# Designing a nanobody against a bacterial Pleckstrin homology domain-containing protein

Target, a bacterial Pleckstrin homology domain-containing protein: MAYVKYKELTKYFNFNKEIEIKELPKYVLDYVNDNEKIYKAYKTKRDKAVFTDKRMILFDVSVLSTVKKIHIIPYKSISTAAISFKPTKSSIFISFDSGYQMRLDFINQNADSKTELRKLYSKIMDSIL

Starting nanobody (numbered sequentially, like the target): QVQLVESGGGLVQAGGSLTLSCVASGRISRINTNGWFRQAPGKEREFVAAISWFTDSTNYADSVKGRFTISRDDAKNTVYLQMNSLKPEETAVYYCAAGSNYDTSSGAGDYDYWGQGTQVTVSS

Predicted starting complex, target first:
């Protein structure tokens, strides 16, 4: 049986800055259903990330190859989560029903972006209830 | 790409209440903020209220604070404007607007999609 180890993903998915919906390229928006609401989008170390009302979608483009991985993580698969705030870095820690764990690292944080991240965290937690 | 349809306008006495609705359809993944604007005859369109579909963040024009409440129903893709204690000077066409900014902007230029408007008439 093959599976994806989410801890490998956090090593390469630094969330560098928030980006607006109108800045998202077509290949990203094509994975979002027309009636699905986008809460936040980020530029990441690997490409882009989108948080919708149902799931997070992580776009993973290898710099040295044309291989593109798109990781779809439904919020309903989340068992528990935690958030931590440090001066310039915030992290969301996720345990899934499968027993796998993930850490999302948000860098270049300031007071405003931490406030927006807190709102995003609350929205995600509402979606797992 | 996004269609906005207002309803709930009509004639109301001064001091009365009215609820406006705005239903969004189409590619609503392209928007995250809804605003209400109004335009009285011979005047420029002015901001009334805005709400983020992402958060609880709201913004109100000073002239309506405490009397008007903007809210949303995510399941129905609908935004509401509850207008209480209406004054005759609030007679106008009320427009629903939507944009892809994360801020609850008061600037009409930040909204990409607009409805056709609904008439509100407040009689003395």
């Amino acid at each position: 049986m093959a599976y994806v180890k989410y801890k490998e993903l956090t090593k390469y998915f630094n969330f560098n800055k928030e980006i607006e919906i109108k800045e998202l390229p077509k290949y990203v928006l094509d994975y979002v259903n027309d009636n699905e609401k986008i809460y936040k989008a980020y530029k990441t170390k690997r490409d882009k990330a989108v948080f919708t009302d149902k799931r997070m979608i992580l776009f993973d483009v290898s710099v040295l190859s044309t291989v593109k991985k798109i990781h779809i993580i439904p919020y309903k698969s989340i068992s528990t989560a935690a958030i931590s705030f440090k001066p310039t870095k915030s992290s969301i820690f996720i345990s899934f029903d499968s027993g796998y764990q993930m850490r999302l690292d948000f860098i270049n944080q300031n007071a405003d972006s931490k406030t927006e991240l807190r709102k995003l965290y609350s929205k995600i937690m509402d979606s797992i209830l | 790409q996004v269609q906005l349809v207002e309803s709930g306008g009509g004639l109301v006495q001064a001091g009365g209440s009215l609820t406006l609705s705005c239903v969004a359809s189409g590619r609503i993944s392209r928007i995250n903020t809804n605003g209400w604007f109004r335009q009285a005859p011979g005047k420029e369109r002015e901001f009334v209220a805005a709400i983020s579909w992402f958060t609880d963040s709201t913004n109100y024009a000073d002239s309506v604070k405490g009397r008007f409440t903007i809210s949303r129903d995510d399941a129905k893709n609908t935004v509401y404007l509850q207008m209480n204690s209406l004054k005759p000077e609030e007679t106008a066409v009320y427009y629903c607007a939507a944009g892809s900014n994360y801020d609850t902007s008061s600037g009409a230029g930040d909204y990409d999609y607009w409805g056709q408007g609904t008439q509100v008439t407040v009689s003395s």

All structures here were computed, and whether a substitution strengthened, weakened or maintained binding was likewise predicted, not measured.

## 1. Y102→S

Y102→S, in the nanobody's CDR3, was predicted to be advantageous. The tyrosine had rested against the target's E20 and K40 and hydrogen-bonded to the backbone of I19 and A41, whereas the serine made no lasting contact with the target. The contacts alone did not explain the gain. Perhaps the large ring carried a cost, such as crowding, that outweighed its interactions. This mutant became the working design.

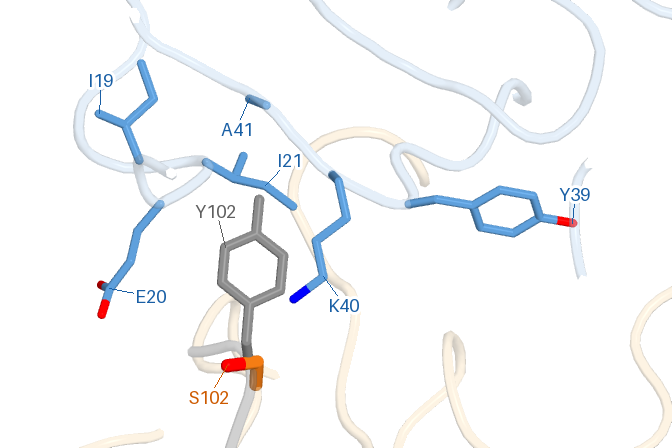
Y102→S near the target's I19, E20, K40 and A41, with the old side chain in gray, the new one in orange and target residues in blue. Dashes in these pictures mark polar contacts in a single prediction; only those that persist from model to model count as bonds in the text.

## 2. S29→I

With S29→I in CDR1, the nanobody was predicted to bind far worse. The serine's main chain had been hydrogen-bonded to that of the target's loop residue D34, and the mutant could not be placed reliably on the target. Isoleucine can make the same backbone bond in principle, but its larger, branched side chain may have kept the two chains from approaching closely. S29 stayed.

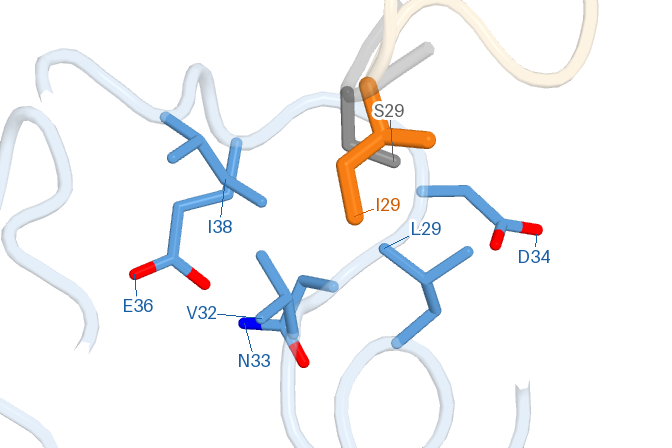
S29→I beside the target's L29, V32, N33, D34, E36 and I38.

## 3. S100→P

The CDR3 substitution S100→P was expected to hurt binding. Serine had lain against the target's helical residues I21 and K22, but with proline no dependable arrangement of the complex emerged. Proline restricts the backbone and removes an amide hydrogen, which might not have suited the loop in this particular design, though there were no contacts to check that against. The working design was unchanged.

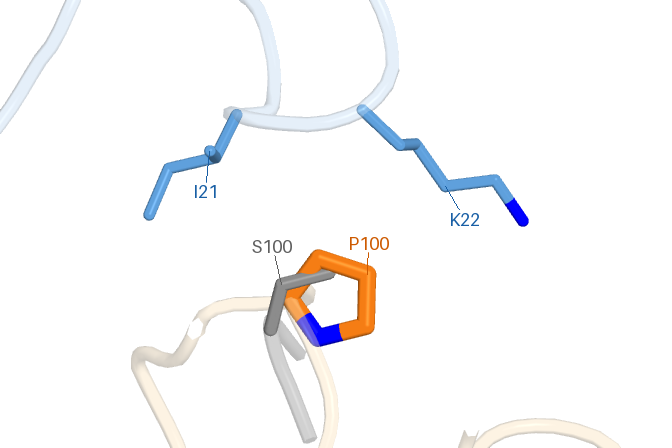
S100→P next to the target's I21 and K22.

## 4. F54→V

F54→V, in CDR2, was predicted to be severely damaging. The phenylalanine had nestled among the target's strand residues Y39 and K40 and helix residues K119, L120 and K123, with a hydrogen bond from its backbone to K123. Lysines have long hydrocarbon stems, so such a site can be greasy despite its charges. The valine mutant had no trustworthy binding position, plausibly because valine was too short to span strand and helix. F54 was retained.

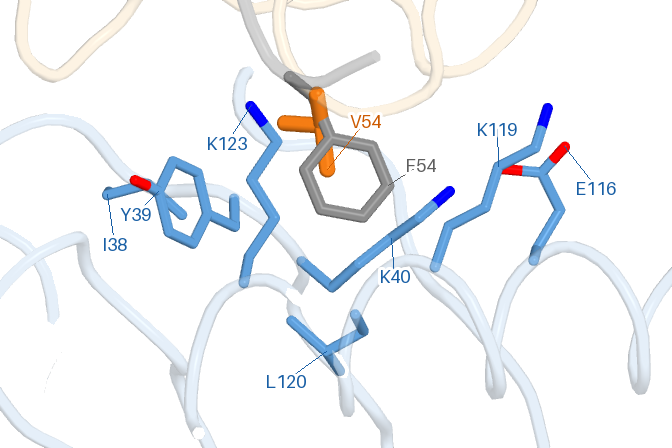
F54→V among the target's Y39, K40, K119, L120 and K123.

## 5. S52→R

Another CDR2 substitution, S52→R, was expected to help binding. Neither serine nor arginine touched the target consistently, although the nanobody's S102 now leaned on the target's E20. Arginine is long and positively charged, so it may have been drawn toward acidic target residues nearby, such as E116, but the contacts at this stage offered no direct explanation. R52 joined S102 in the working design.

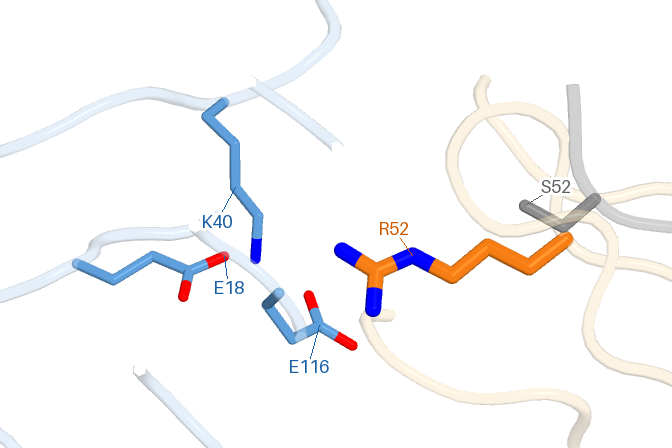
S52→R with the target's E18, K40 and E116.

## 6. S100→P

Made in the design that now carried R52, S100→P was predicted to be tolerated, with binding about the same. Serine had touched the target's I21, and the proline ring met both I21 and K22. Elsewhere, the nanobody's framework residue D74 gained a salt bridge with the target's K37, and the backbone of S102 hydrogen-bonded to E20.

These additions brought no clear benefit, and the proline was not adopted here. Comparison with mutant 3 showed that the predicted effect of a substitution could depend on the rest of the sequence.

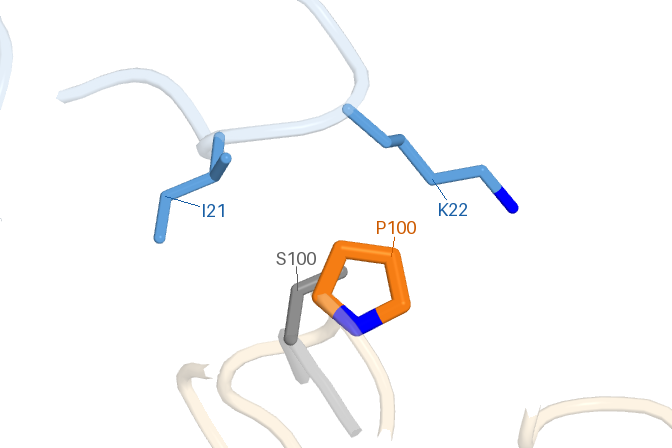
S100→P alongside the target's I21 and K22.

## 7. G26→S

G26→S, in CDR1, was expected to make little difference to binding. Glycine had only grazed the target's D34, and serine had no persistent partner. The nanobody's S29 picked up contact with the target's I38, and D74 formed a salt bridge with K37. Position 26 seemed to lie at the margin of the interface, where a small polar side chain had little to offer or disturb. The working design kept its glycine.

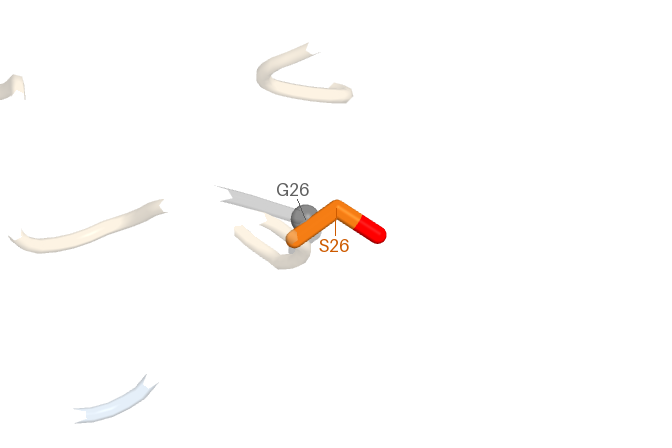
G26→S, with no target residue near enough to be drawn.

## 8. S29→F

The CDR1 mutant S29→F was predicted to bind worse. Serine had sat against the target's D34 and made main-chain hydrogen bonds with both D34 and E36. Phenylalanine spread across the target's L29, V32, N33, D34 and I38 and kept the bond to E36, but the bond to D34 disappeared. The neighboring nanobody residue R30 also lost its contact with L29.

Together with the isoleucine result, this suggested that a small residue here let CDR1 pair closely with the target loop, and that extra hydrophobic surface was a poor exchange for that fit. The substitution was dropped.

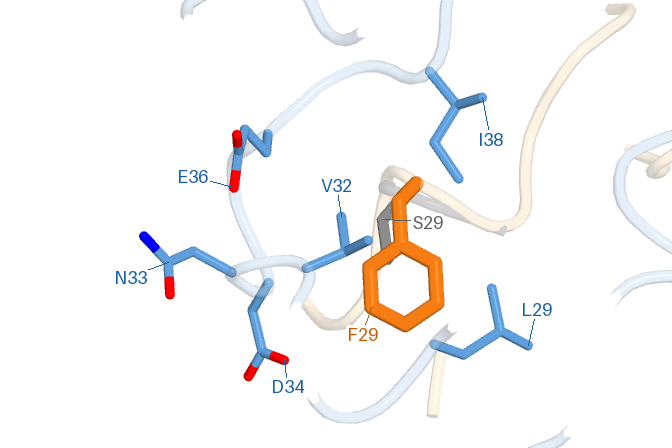
S29→F against the target's L29, V32, N33, D34, E36 and I38.

## 9. N32→I

N32→I, also in CDR1, was expected to hurt binding badly. Asparagine and isoleucine both lay against the target's I21. The nanobody's W53 gained contact with the target's Y39, while D74 no longer rested on K37. These modest shifts hardly accounted for so large a loss. Although a hydrophobic neighbor for I21 might look attractive, the position may have needed a polar group, or had little room for branching so near the backbone. The isoleucine was not kept.

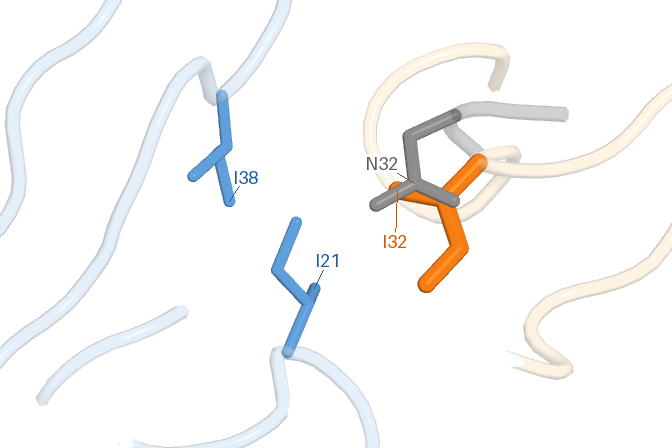
N32→I near the target's I21 and I38.

## 10. F54→Y

In CDR2, F54→Y was predicted to be damaging. Tyrosine preserved the phenylalanine's contacts with the target's Y39, K40 and K123 but gave up those with K119 and L120. The hydrogen bond from the backbone of the nanobody's D74 to the target's K37 was lost too. The added hydroxyl probably fitted poorly in a snug, largely nonpolar site and shifted the ring away from part of the helix. With valine apparently too small and tyrosine too long or polar, phenylalanine remained.

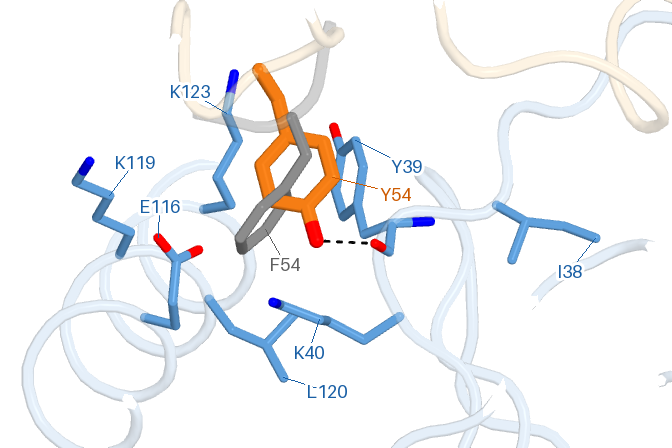
F54→Y among the target's Y39, K40, K119, L120 and K123.

## 11. N32→L

With N32→L in CDR1, the nanobody was predicted to bind much worse. Asparagine had contacted the target's I21, but the leucine mutant yielded no credible model of the complex. Leucine resembles asparagine in shape and, unlike isoleucine, does not branch next to the backbone. Loss of the polar amide was therefore the likelier cause shared by both results. The working design stood as it was.

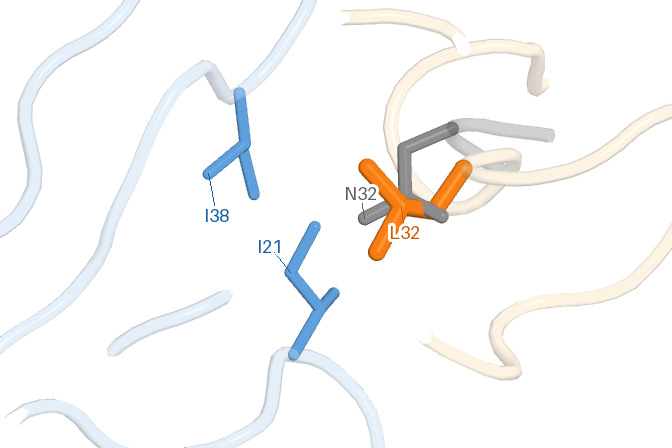
N32→L near the target's I21 and I38.

## 12. N32→Q

At the same CDR1 position, N32→Q was predicted to be advantageous. Glutamine maintained the contact with the target's I21 and added a hydrogen bond to the backbone of I38. The nanobody's D74 gained a salt bridge with the target's K37, and S102 exchanged its packing against E20 for a hydrogen bond through its own backbone.

Glutamine carries the same amide as asparagine on a side chain one carbon longer, which apparently brought it within reach of the target's main chain. Neither isoleucine nor leucine could supply such a bond. Q32 entered the working design alongside R52 and S102.

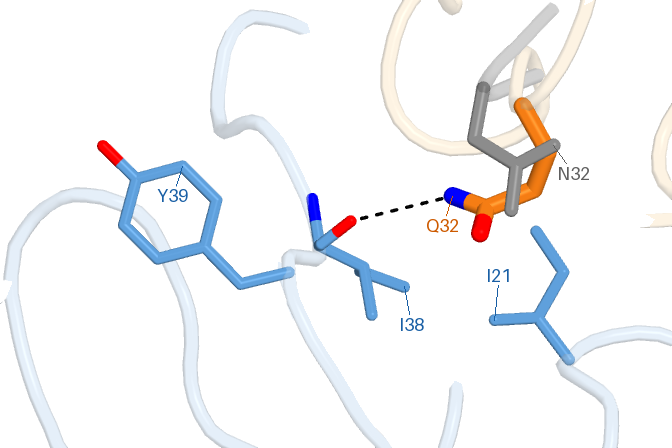
N32→Q with the target's I21, I38 and Y39.

## 13. N101→W

The CDR3 substitution N101→W was predicted to be tolerated, neither helping nor hurting appreciably. Asparagine had just brushed the target's E20 and K22, whereas tryptophan lay against E20, K22 and E23. The backbone of the nanobody's F54 also hydrogen-bonded to the target's K123, and D112 formed a salt bridge with K22. Covering charged surface residues with a large ring may have cost about as much in lost hydration as it returned in packing. N101 stayed.

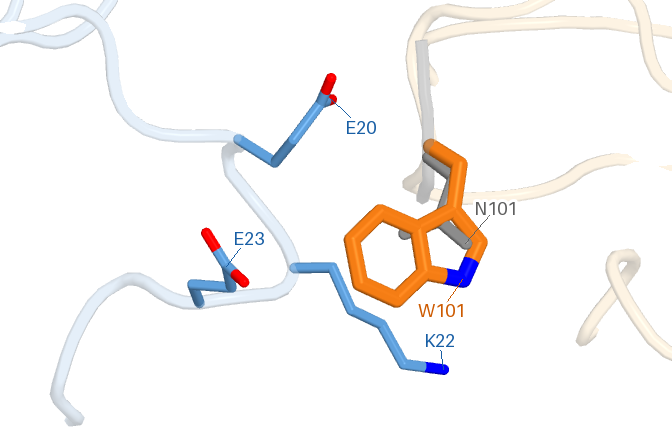
N101→W beside the target's E20, K22 and E23.

## 14. T55→D + S100→P

The double mutant T55→D + S100→P, altering CDR2 and CDR3 together, was predicted to bind better. Threonine had made only glancing contact with the target's helical E116 and K119. Aspartate formed a salt bridge with K119, though it also lay near the negative charge of E116. At position 100, the serine's light touch on E20, I21 and K22 gave way to proline packed against I21 and K22. The backbone of the nanobody's F54 gained a hydrogen bond to K123, while R52 came near the similarly charged K119.

The salt bridge and a stiffer, better-seated CDR3 were both plausible contributors. However, D55 was never tested alone, and P100 had been tested alone only in earlier designs, so neither could be given the credit. Both were carried forward.

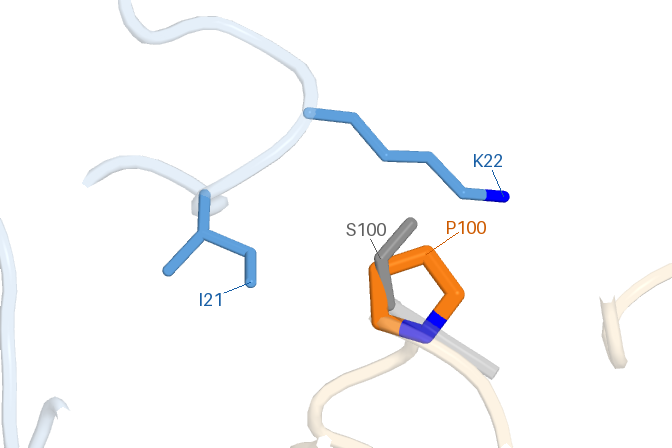
The S100→P substitution of the double mutant, next to the target's I21 and K22.

## 15. R30→L

R30→L, in CDR1, was expected to leave binding essentially unchanged. Arginine had rested on the target's L29, while leucine left that residue and only skimmed I21. Meanwhile, the nanobody's R27 gained a hydrogen bond to the backbone of L29. That bond may have offset the lost packing, or position 30 may simply have contributed little. The working design kept R30.

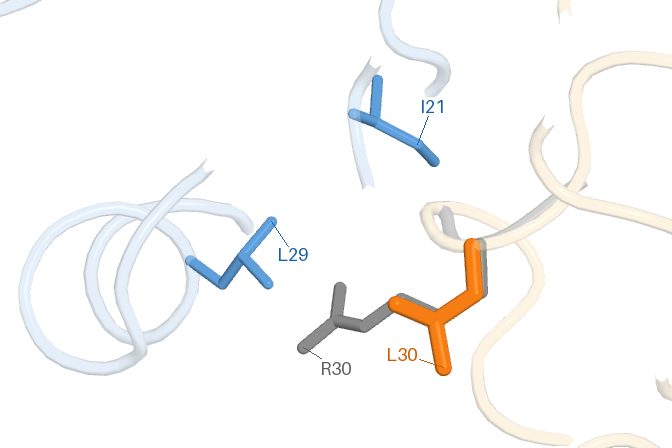
R30→L with the target's I21 and L29.

## What this target wants from a binder

The best design overall was the double mutant from step 14, which carried N32→Q + S52→R + T55→D + S100→P + Y102→S. It was predicted to bind far better than the starting nanobody, with an interface modelled at high confidence.

Final nanobody: QVQLVESGGGLVQAGGSLTLSCVASGRISRIQTNGWFRQAPGKEREFVAAIRWFDDSTNYADSVKGRFTISRDDAKNTVYLQMNSLKPEETAVYYCAAGPNSDTSSGAGDYDYWGQGTQVTVSS

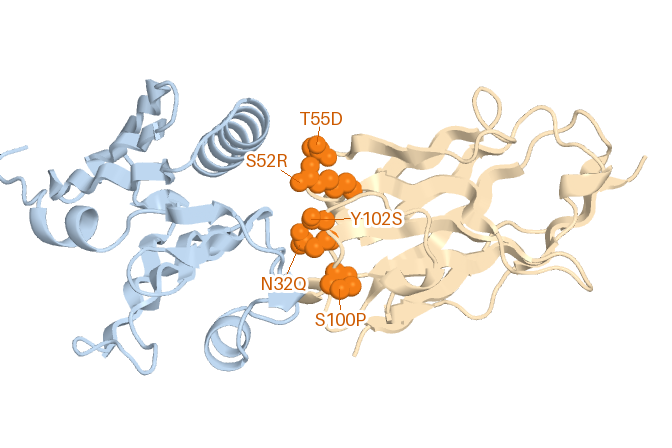
The whole final complex, with the target in pale blue, the nanobody in pale orange and side chains that differ from the start as orange spheres.

In CDR1, the predictions favored close main-chain pairing with the target loop. The nanobody's I28 and S29 both bonded backbone to backbone with the target's D34, and R27 added a salt bridge to it. Position 29 did best with a small serine. Position 32 did best with glutamine, a polar side chain long enough to reach the backbone of the target's I38 while resting on I21.

In CDR2, they favored phenylalanine at 54, seated among the target's Y39, K40, K119, L120 and K123. Beside it, R52 formed a salt bridge with the target's E116 in the final model and D55 formed one with K119, although each also lay near like charges. The target's K37 was held by the nanobody's I28, W53, D74 and N77, positions that were never varied.

In CDR3, serine was preferred to tyrosine at 102 and ended up hydrogen-bonded to the target's E20. Proline at 100 fitted against I21 and K22, but its value depended on the surrounding design. The substitutions tried at 26, 30 and 101 made little predicted difference.

Overall, the predictions favored well-placed polar groups around a closely fitted aromatic ring. They argued against bulky hydrophobic residues at 29, aliphatic residues at 32, and shrinking the side chain at 54 or adding a hydroxyl to it. More contact with the target did not in itself mean that a mutant was predicted to bind better.